Side-chain changes in a minibinder against a Pyramidobacter DUF4878 protein

The binder covers a surface of the DUF4878 domain-containing protein from Pyramidobacter that takes in an exposed strand edge, the face of a sheet and the helices beside it.

Target sequence: MKKLMALFIVMLCARSASATEIRTKALTVVFPETWDAAVRADDSVTLTAANKKTVITLTAQAVASAREKADLDPQTVAGYLAEQLREGGAQTSAVSAAADGSCSFTVAGKDSRSQTETKSRFRFAIENGAWFVTQIVKDGDTPETERILSSLRYH

Starting binder, 86 residues: GKITVLGEDEELEYPPNPVLREVLVEIIKRMLNEVEEKLKNKDYKDLKKLLWYGILIKTLYRQYGIVNKEIKRRIEKVREELRKIQ

Folding the sequences together gives this model.
Amino acid sequence: MKKLMALFIVMLCARSASATEIRTKALTVVFPETWDAAVRADDSVTLTAANKKTVITLTAQAVASAREKADLDPQTVAGYLAEQLREGGAQTSAVSAAADGSCSFTVAGKDSRSQTETKSRFRFAIENGAWFVTQIVKDGDTPETERILSSLRYH
Amino acid sequence: GKITVLGEDEELEYPPNPVLREVLVEIIKRMLNEVEEKLKNKDYKDLKKLLWYGILIKTLYRQYGIVNKEIKRRIEKVREELRKIQ
């Protein structure tokens, strides 16, 4: 029993040591080595799971002026985008607002290429008073995805 | 896994939301049409909305791996004109 538990612990540690970190101007994220990453213009990161079904997209845009900071509102943006998606035929959840000021909704639909059902979660926030951030998680309701998102740090 | 650094005009191999990509392209076009019309007519009654559109259009264009030189040109022109009227 104790020797089997020790072997299991060693295997878990070896797997956690196989993680990759990406740092951009706006964010740092840690993800498993089995995932692919694409970075564009120091302002977006797309993480693709090995199975090519789960995709995480992270975008951050600097909020350059006090006027933009005063006028940017994650709830207004989320509401507008959800409404536009519904007008285009997609099914969305209600917009949820969190205590930290972030807003999210989900979108369900059929992937026209694969003809499979997919679900995406959109999240909008202002981070560190400096970044307007958008997160999209396609087919990612898993502990692995939660771990990746928990590793996020905005600078 | 593979880590790729993409140029501005390089296409994403695995777009983040293929089920929504076509809808989002149409959303971007509709928002561009409205902002361009408001700018042409100098109709700034709802300037806050136009500023949100500018940010949102660019965000969606980047997140969905859209590579369309005409849409990119329109986005950049609109964002430059919006910057001038703030």

All structures and outcomes here are computed from a structural model, so they are plausible but untested by experiment. Each variant is made from, and compared with, the best design so far, called the baseline.

What comes of changing E to R at position 22, L to Y at position 51 and I to V at position 55?

Prediction: Computed binding holds level, and the baseline stays. In the binder's second helix, Y51 rests against target R67, while V55 trades target Q61 and F132 for L72. Position 22, in the first helix, has no stable partner either way.

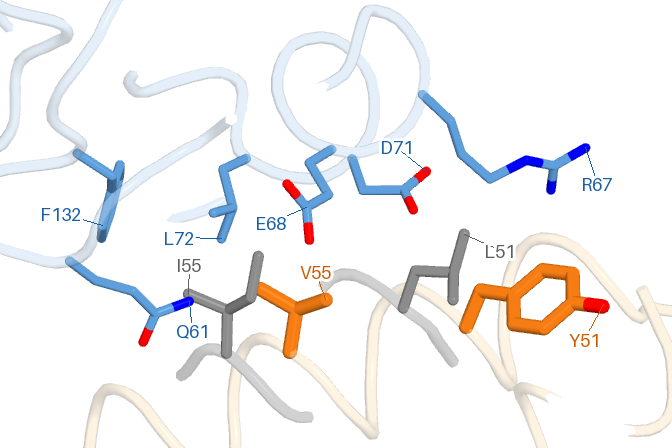
I to V at position 55 and L to Y at position 51 near target Q61, R67 and L72, with old side chains gray, new ones orange and target residues blue. Dashes in these pictures mark polar contacts in a single prediction; the text goes by what most predictions agree on, which may be fewer bonds.

How does W to V at position 52 fare?

Prediction: It ranks better and becomes the baseline. The tryptophan, in the second helix, hydrogen-bonds to the backbone of target D71 and touches L72, V77 and F132. Valine keeps L72 and V77 and adds Y80, while binder K48 gains a salt bridge to target D73. A smaller hydrophobic group may let the helices settle together more comfortably.

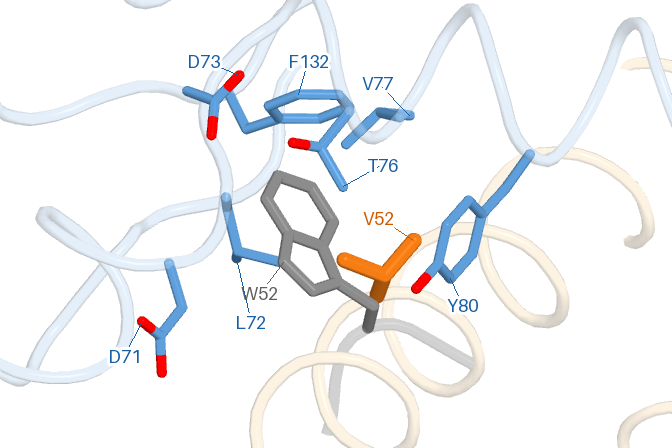
W to V at position 52, with target D71, L72, V77 and Y80.

What about L to I at position 6?

Prediction: The ranking is about the same, so leucine stays. Both isomers lie against target A38 and R40, and both pair the binder's strand with V39 through the backbone.

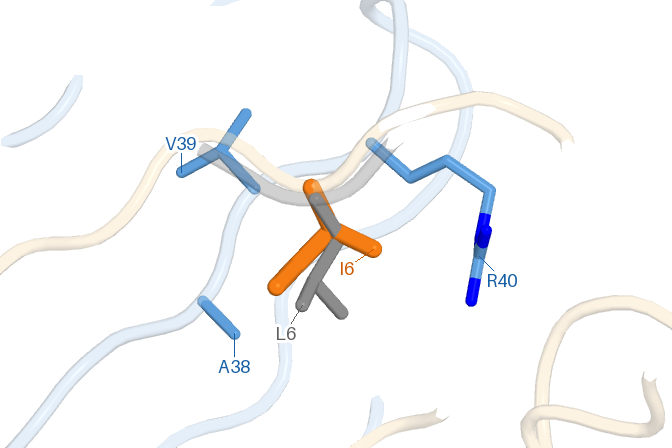
L to I at position 6, with target A38, V39 and R40.

What follows from L to I at position 24, K to D at position 58 and Q to L at position 63?

Prediction: Computed binding goes up, and all three are carried forward. In the second helix, L63 gives up glutamine's hydrogen bonds but still sits on target T57, T59, T134 and I136, adding L58. Threonine methyl groups and aliphatic neighbors plausibly suit leucine, although its effect is not isolated. Position 24 still grazes target L85, and position 58 still meets Q61.

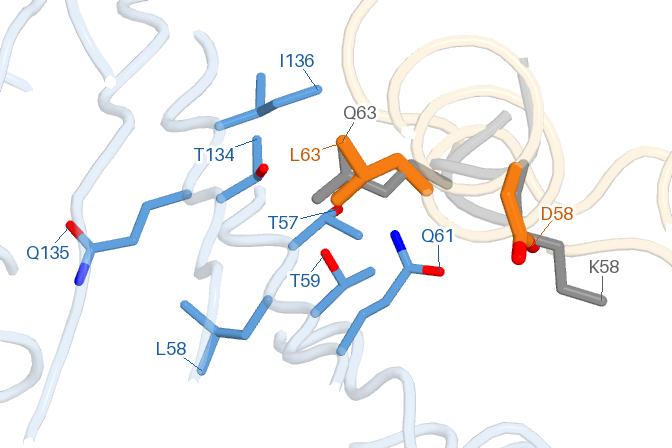
Q to L at position 63 and K to D at position 58, with target T57, T59, Q61 and I136.

What happens with G to Y at position 1, Y to D at position 14 and L to E at position 56?

Prediction: This is a predicted loss. Binder Y1 adds contact with target T20, and D14 swaps packing for a salt bridge to target R113. However, E56 puts a carboxylate against target V77 and L81, where leucine lies in the baseline. Burying that charge is a likely cost.

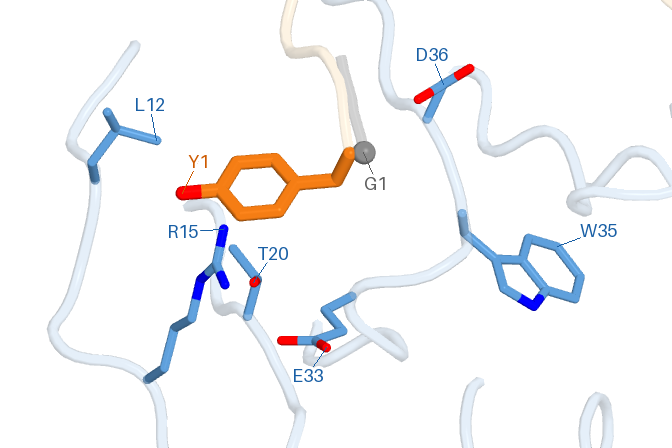
G to Y at position 1, with target T20, E33 and W35.

Where do L to R at position 6, L to H at position 60 and L to F at position 63 lead?

Prediction: The variant is inferior by the score. Binder R6 keeps its backbone pairing but leaves the like-charged target R40. H60 brings a polar ring to target L81 and F122, and F63 loses leucine's contacts with target L58, T134 and I136. Any of these could contribute.

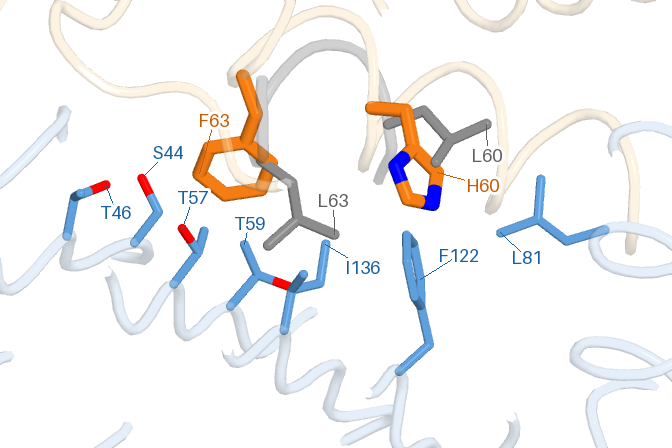
L to F at position 63 and L to H at position 60, with target T57, T59, L81 and F122.

What does V to I at position 52 do?

Prediction: There is no clear predicted gain or loss, and valine stays. Isoleucine covers the same target L72, V77 and Y80 and also reaches T76, so the extra carbon seems merely tolerated.

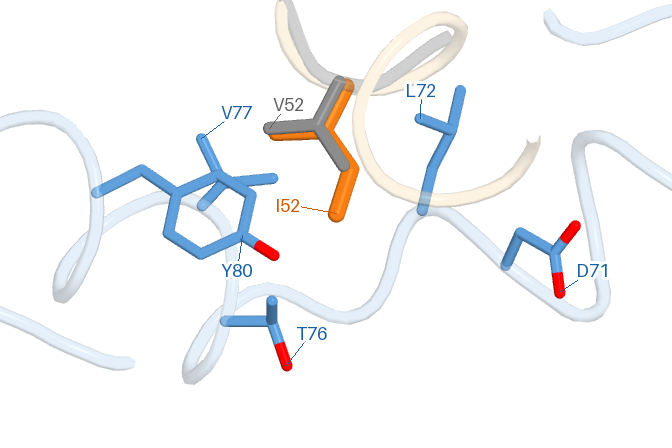
V to I at position 52, with target L72, T76, V77 and Y80.

How do L to S at position 20, D to K at position 58 and R to K at position 62 fare together?

Prediction: The variant is superior by the score and becomes the baseline. Loop position 20 leaves target V107 and only brushes S112. K58 stays on target Q61, while K62 keeps a hydrogen bond to the backbone of target D42 and adds one to A60. The binder also shifts, letting the backbone of its Y14 and P15 bond to target R113. This reseating may explain the gain, but no single change can claim it.

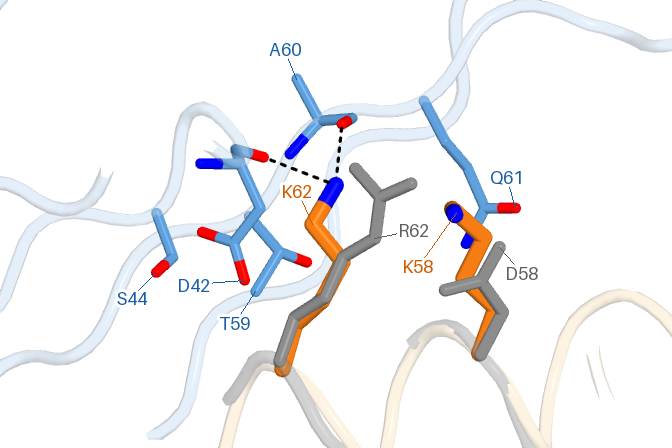
R to K at position 62 and D to K at position 58, with target D42, A60 and Q61.

What is the effect of G to N at position 1?

Prediction: Computed binding is essentially unchanged, so glycine remains. Asparagine hydrogen-bonds to target T20 and the backbone of E33 and W35. At a chain end, such bonds may do little more than replace those with water.

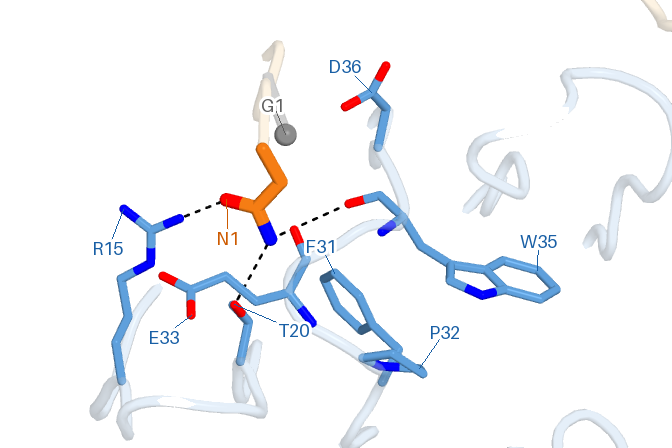
G to N at position 1, with target T20, E33 and W35.

What results from Y to W at position 14, R to K at position 30 and L to W at position 56?

Prediction: Computed binding goes down. Binder W14 keeps the backbone bond to target R113 but no longer lies against it, and K30 exchanges a hydrogen bond to target Q84 for a salt bridge to E87. W56 leaves target Y80 and extends to F124 and V133. Its bulk may disturb the helix's fit, though the other changes could share the blame.

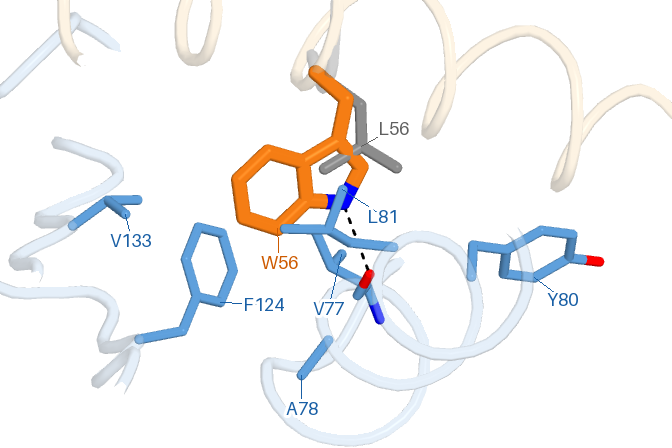
L to W at position 56, with target V77, L81, F124 and V133.

How does K to L at position 58 compare?

Prediction: It ties with the baseline, which stays. Either side chain leans on target Q61, suggesting that this contact does not need a positive charge.

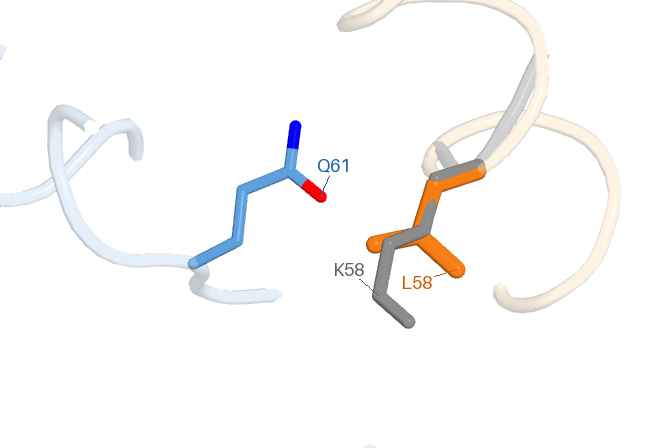
K to L at position 58, with target Q61.

And K to R at position 62?

Prediction: The rank hardly moves, and lysine is kept. Arginine retains the bonds to the backbone of target D42 and A60 and adds D43, while binder K58 loses touch with target Q61. Either long, basic side chain appears to suit this acidic loop.

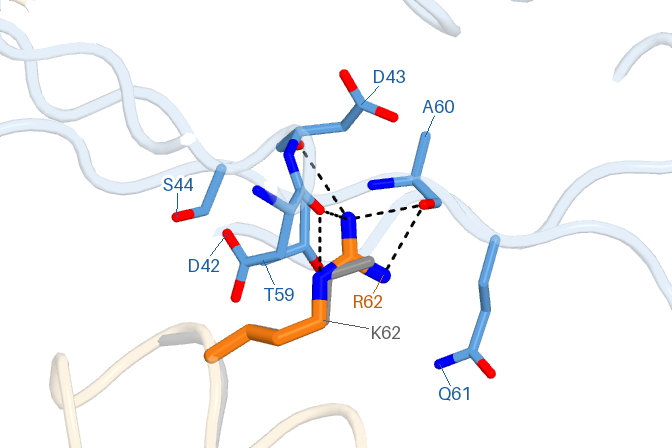
K to R at position 62, with target D42, D43 and A60.

What comes of E to D at position 8, V to A at position 23 and V to L at position 52?

Prediction: The variant ranks worse. Binder D8 remains at the fringe, A23 loses a faint contact with target G88, and L52 keeps valine's partners while adding target T76. Binder I27 also comes away from target Q84 and L85, so the first helix may sit less snugly. Which change causes that is unclear.

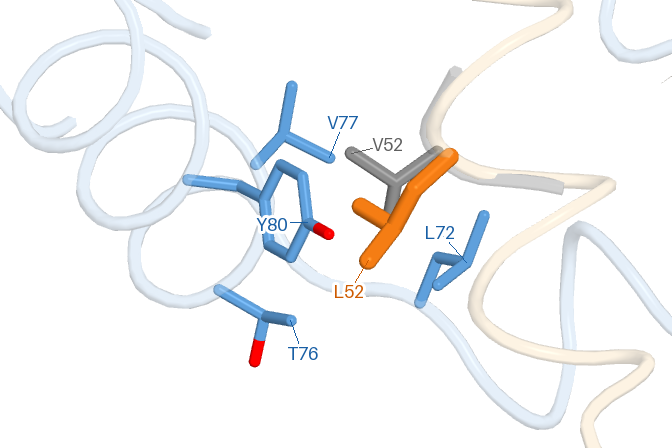
V to L at position 52, with target L72, T76, V77 and Y80.

What if E to D at position 8 comes with N to S at position 33 and G to N at position 65?

Prediction: The result is a predicted loss. Positions 8 and 33 make little or no contact before or after, and N65 gains a hydrogen bond to target R40. Elsewhere, binder N17 loses its bond to target Q135. The contacts at the changed positions do not explain the drop, though glycine may better suit the turn after the second helix.

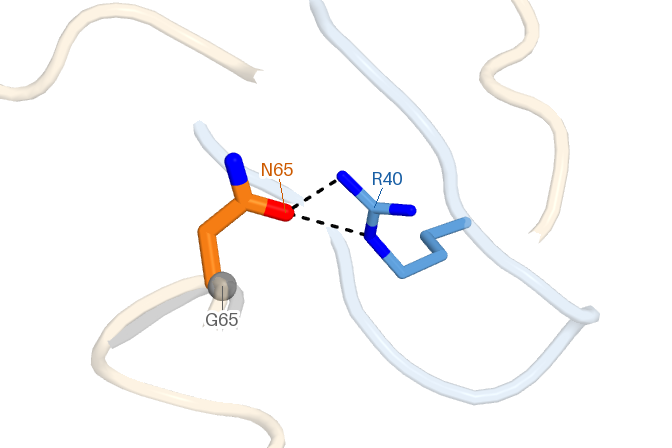
G to N at position 65, with target R40.

What happens with Y to K at position 14, S to Y at position 20 and I to W at position 85?

Prediction: Computed binding goes down sharply. Neither K14 nor Y20 finds a lasting partner, and W85, like isoleucine, only skims target R67. The binder loop at positions 14 to 16 loses contacts with target R113, V55 and D111. Repulsion between lysine and R113, or tyrosine's bulk at position 20, might dislodge it.

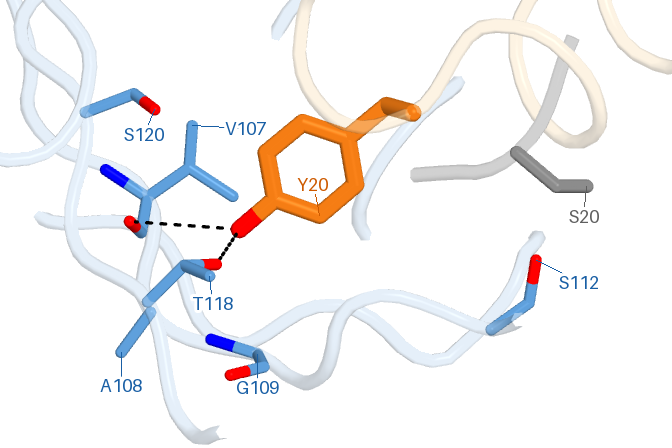
S to Y at position 20, with target V107, S112 and T118.

What does I to V at position 27 do?

Prediction: It scores on a par with the baseline and is not kept. The shorter side chain leaves target L85 and only grazes Q84, so full packing here seems dispensable on its own.

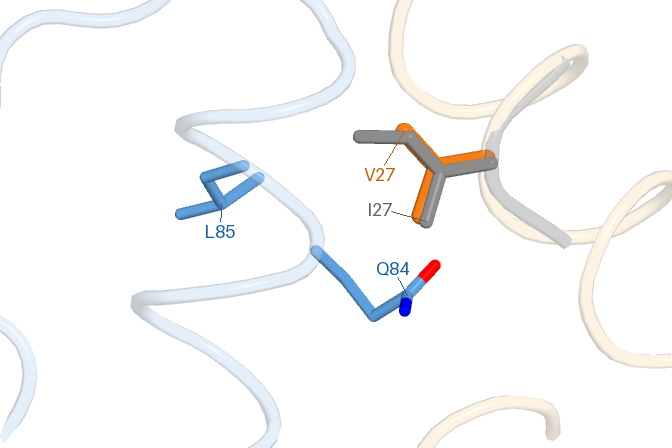
I to V at position 27, with target Q84 and L85.

How about L to I at position 12?

Prediction: Computed binding stays level, and leucine remains. This loop side chain moves from target T46 to R40, apparently an even trade.

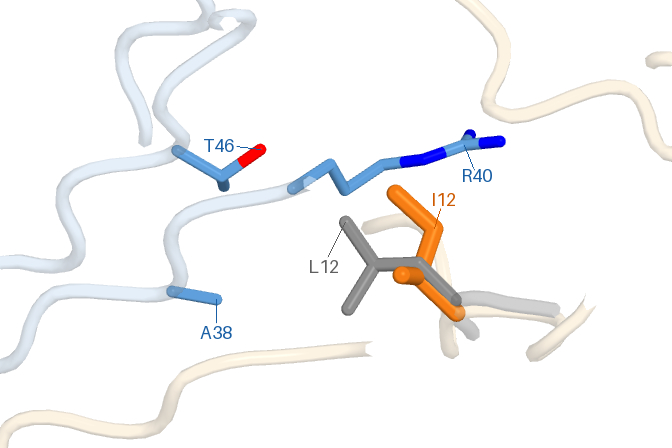
L to I at position 12, with target A38, R40 and T46.

What follows from I to V at position 55, Y to I at position 64 and R to Y at position 83?

Prediction: The variant ranks about the same and is set aside. Binder V55 keeps target E68 and W131 but loses V77 and Q61, I64 gives up the hydrogen bond to target Q135, and Y83 settles on target A64. New packing, including binder V19 on target V107, may offset the losses.

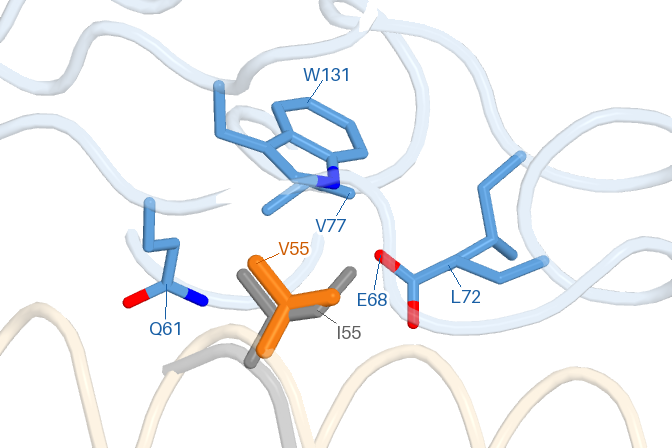
I to V at position 55, with target Q61, E68, V77 and W131.

The best design overall ranks far better than the start. It carries S20, I24, V52, K62 and L63, with position 58 back at its original lysine.

Its sequence: GKITVLGEDEELEYPPNPVSREVIVEIIKRMLNEVEEKLKNKDYKDLKKLLVYGILIKTLYKLYGIVNKEIKRRIEKVREELRKIQ

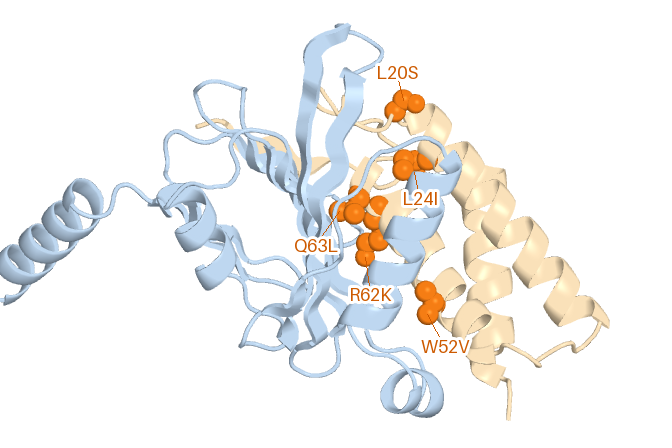
The whole final complex, with the target pale blue, the binder pale orange and side chains that differ from the start as orange spheres.

The predictions favor a second helix with modestly sized hydrophobic side chains facing the target. Valine or isoleucine at position 52 suits target L72, V77 and Y80. The best design has leucine at positions 56 and 60 against target L81, and at position 63 on the sheet. Lysine or arginine at position 62 serves the backbone around target D42, while position 58 accepts lysine or leucine.

They also favor keeping the backbone pairing of binder positions 1 to 6 with the target's strand edge, and the loop from Y14 to a small S20 seated by target D111 and R113. Tryptophan at position 52 is disfavored. Less certainly, because they appear only alongside other changes, so are glutamate or tryptophan at 56, histidine at 60, phenylalanine at 63, asparagine at 65, and especially lysine at 14 combined with tyrosine at 20.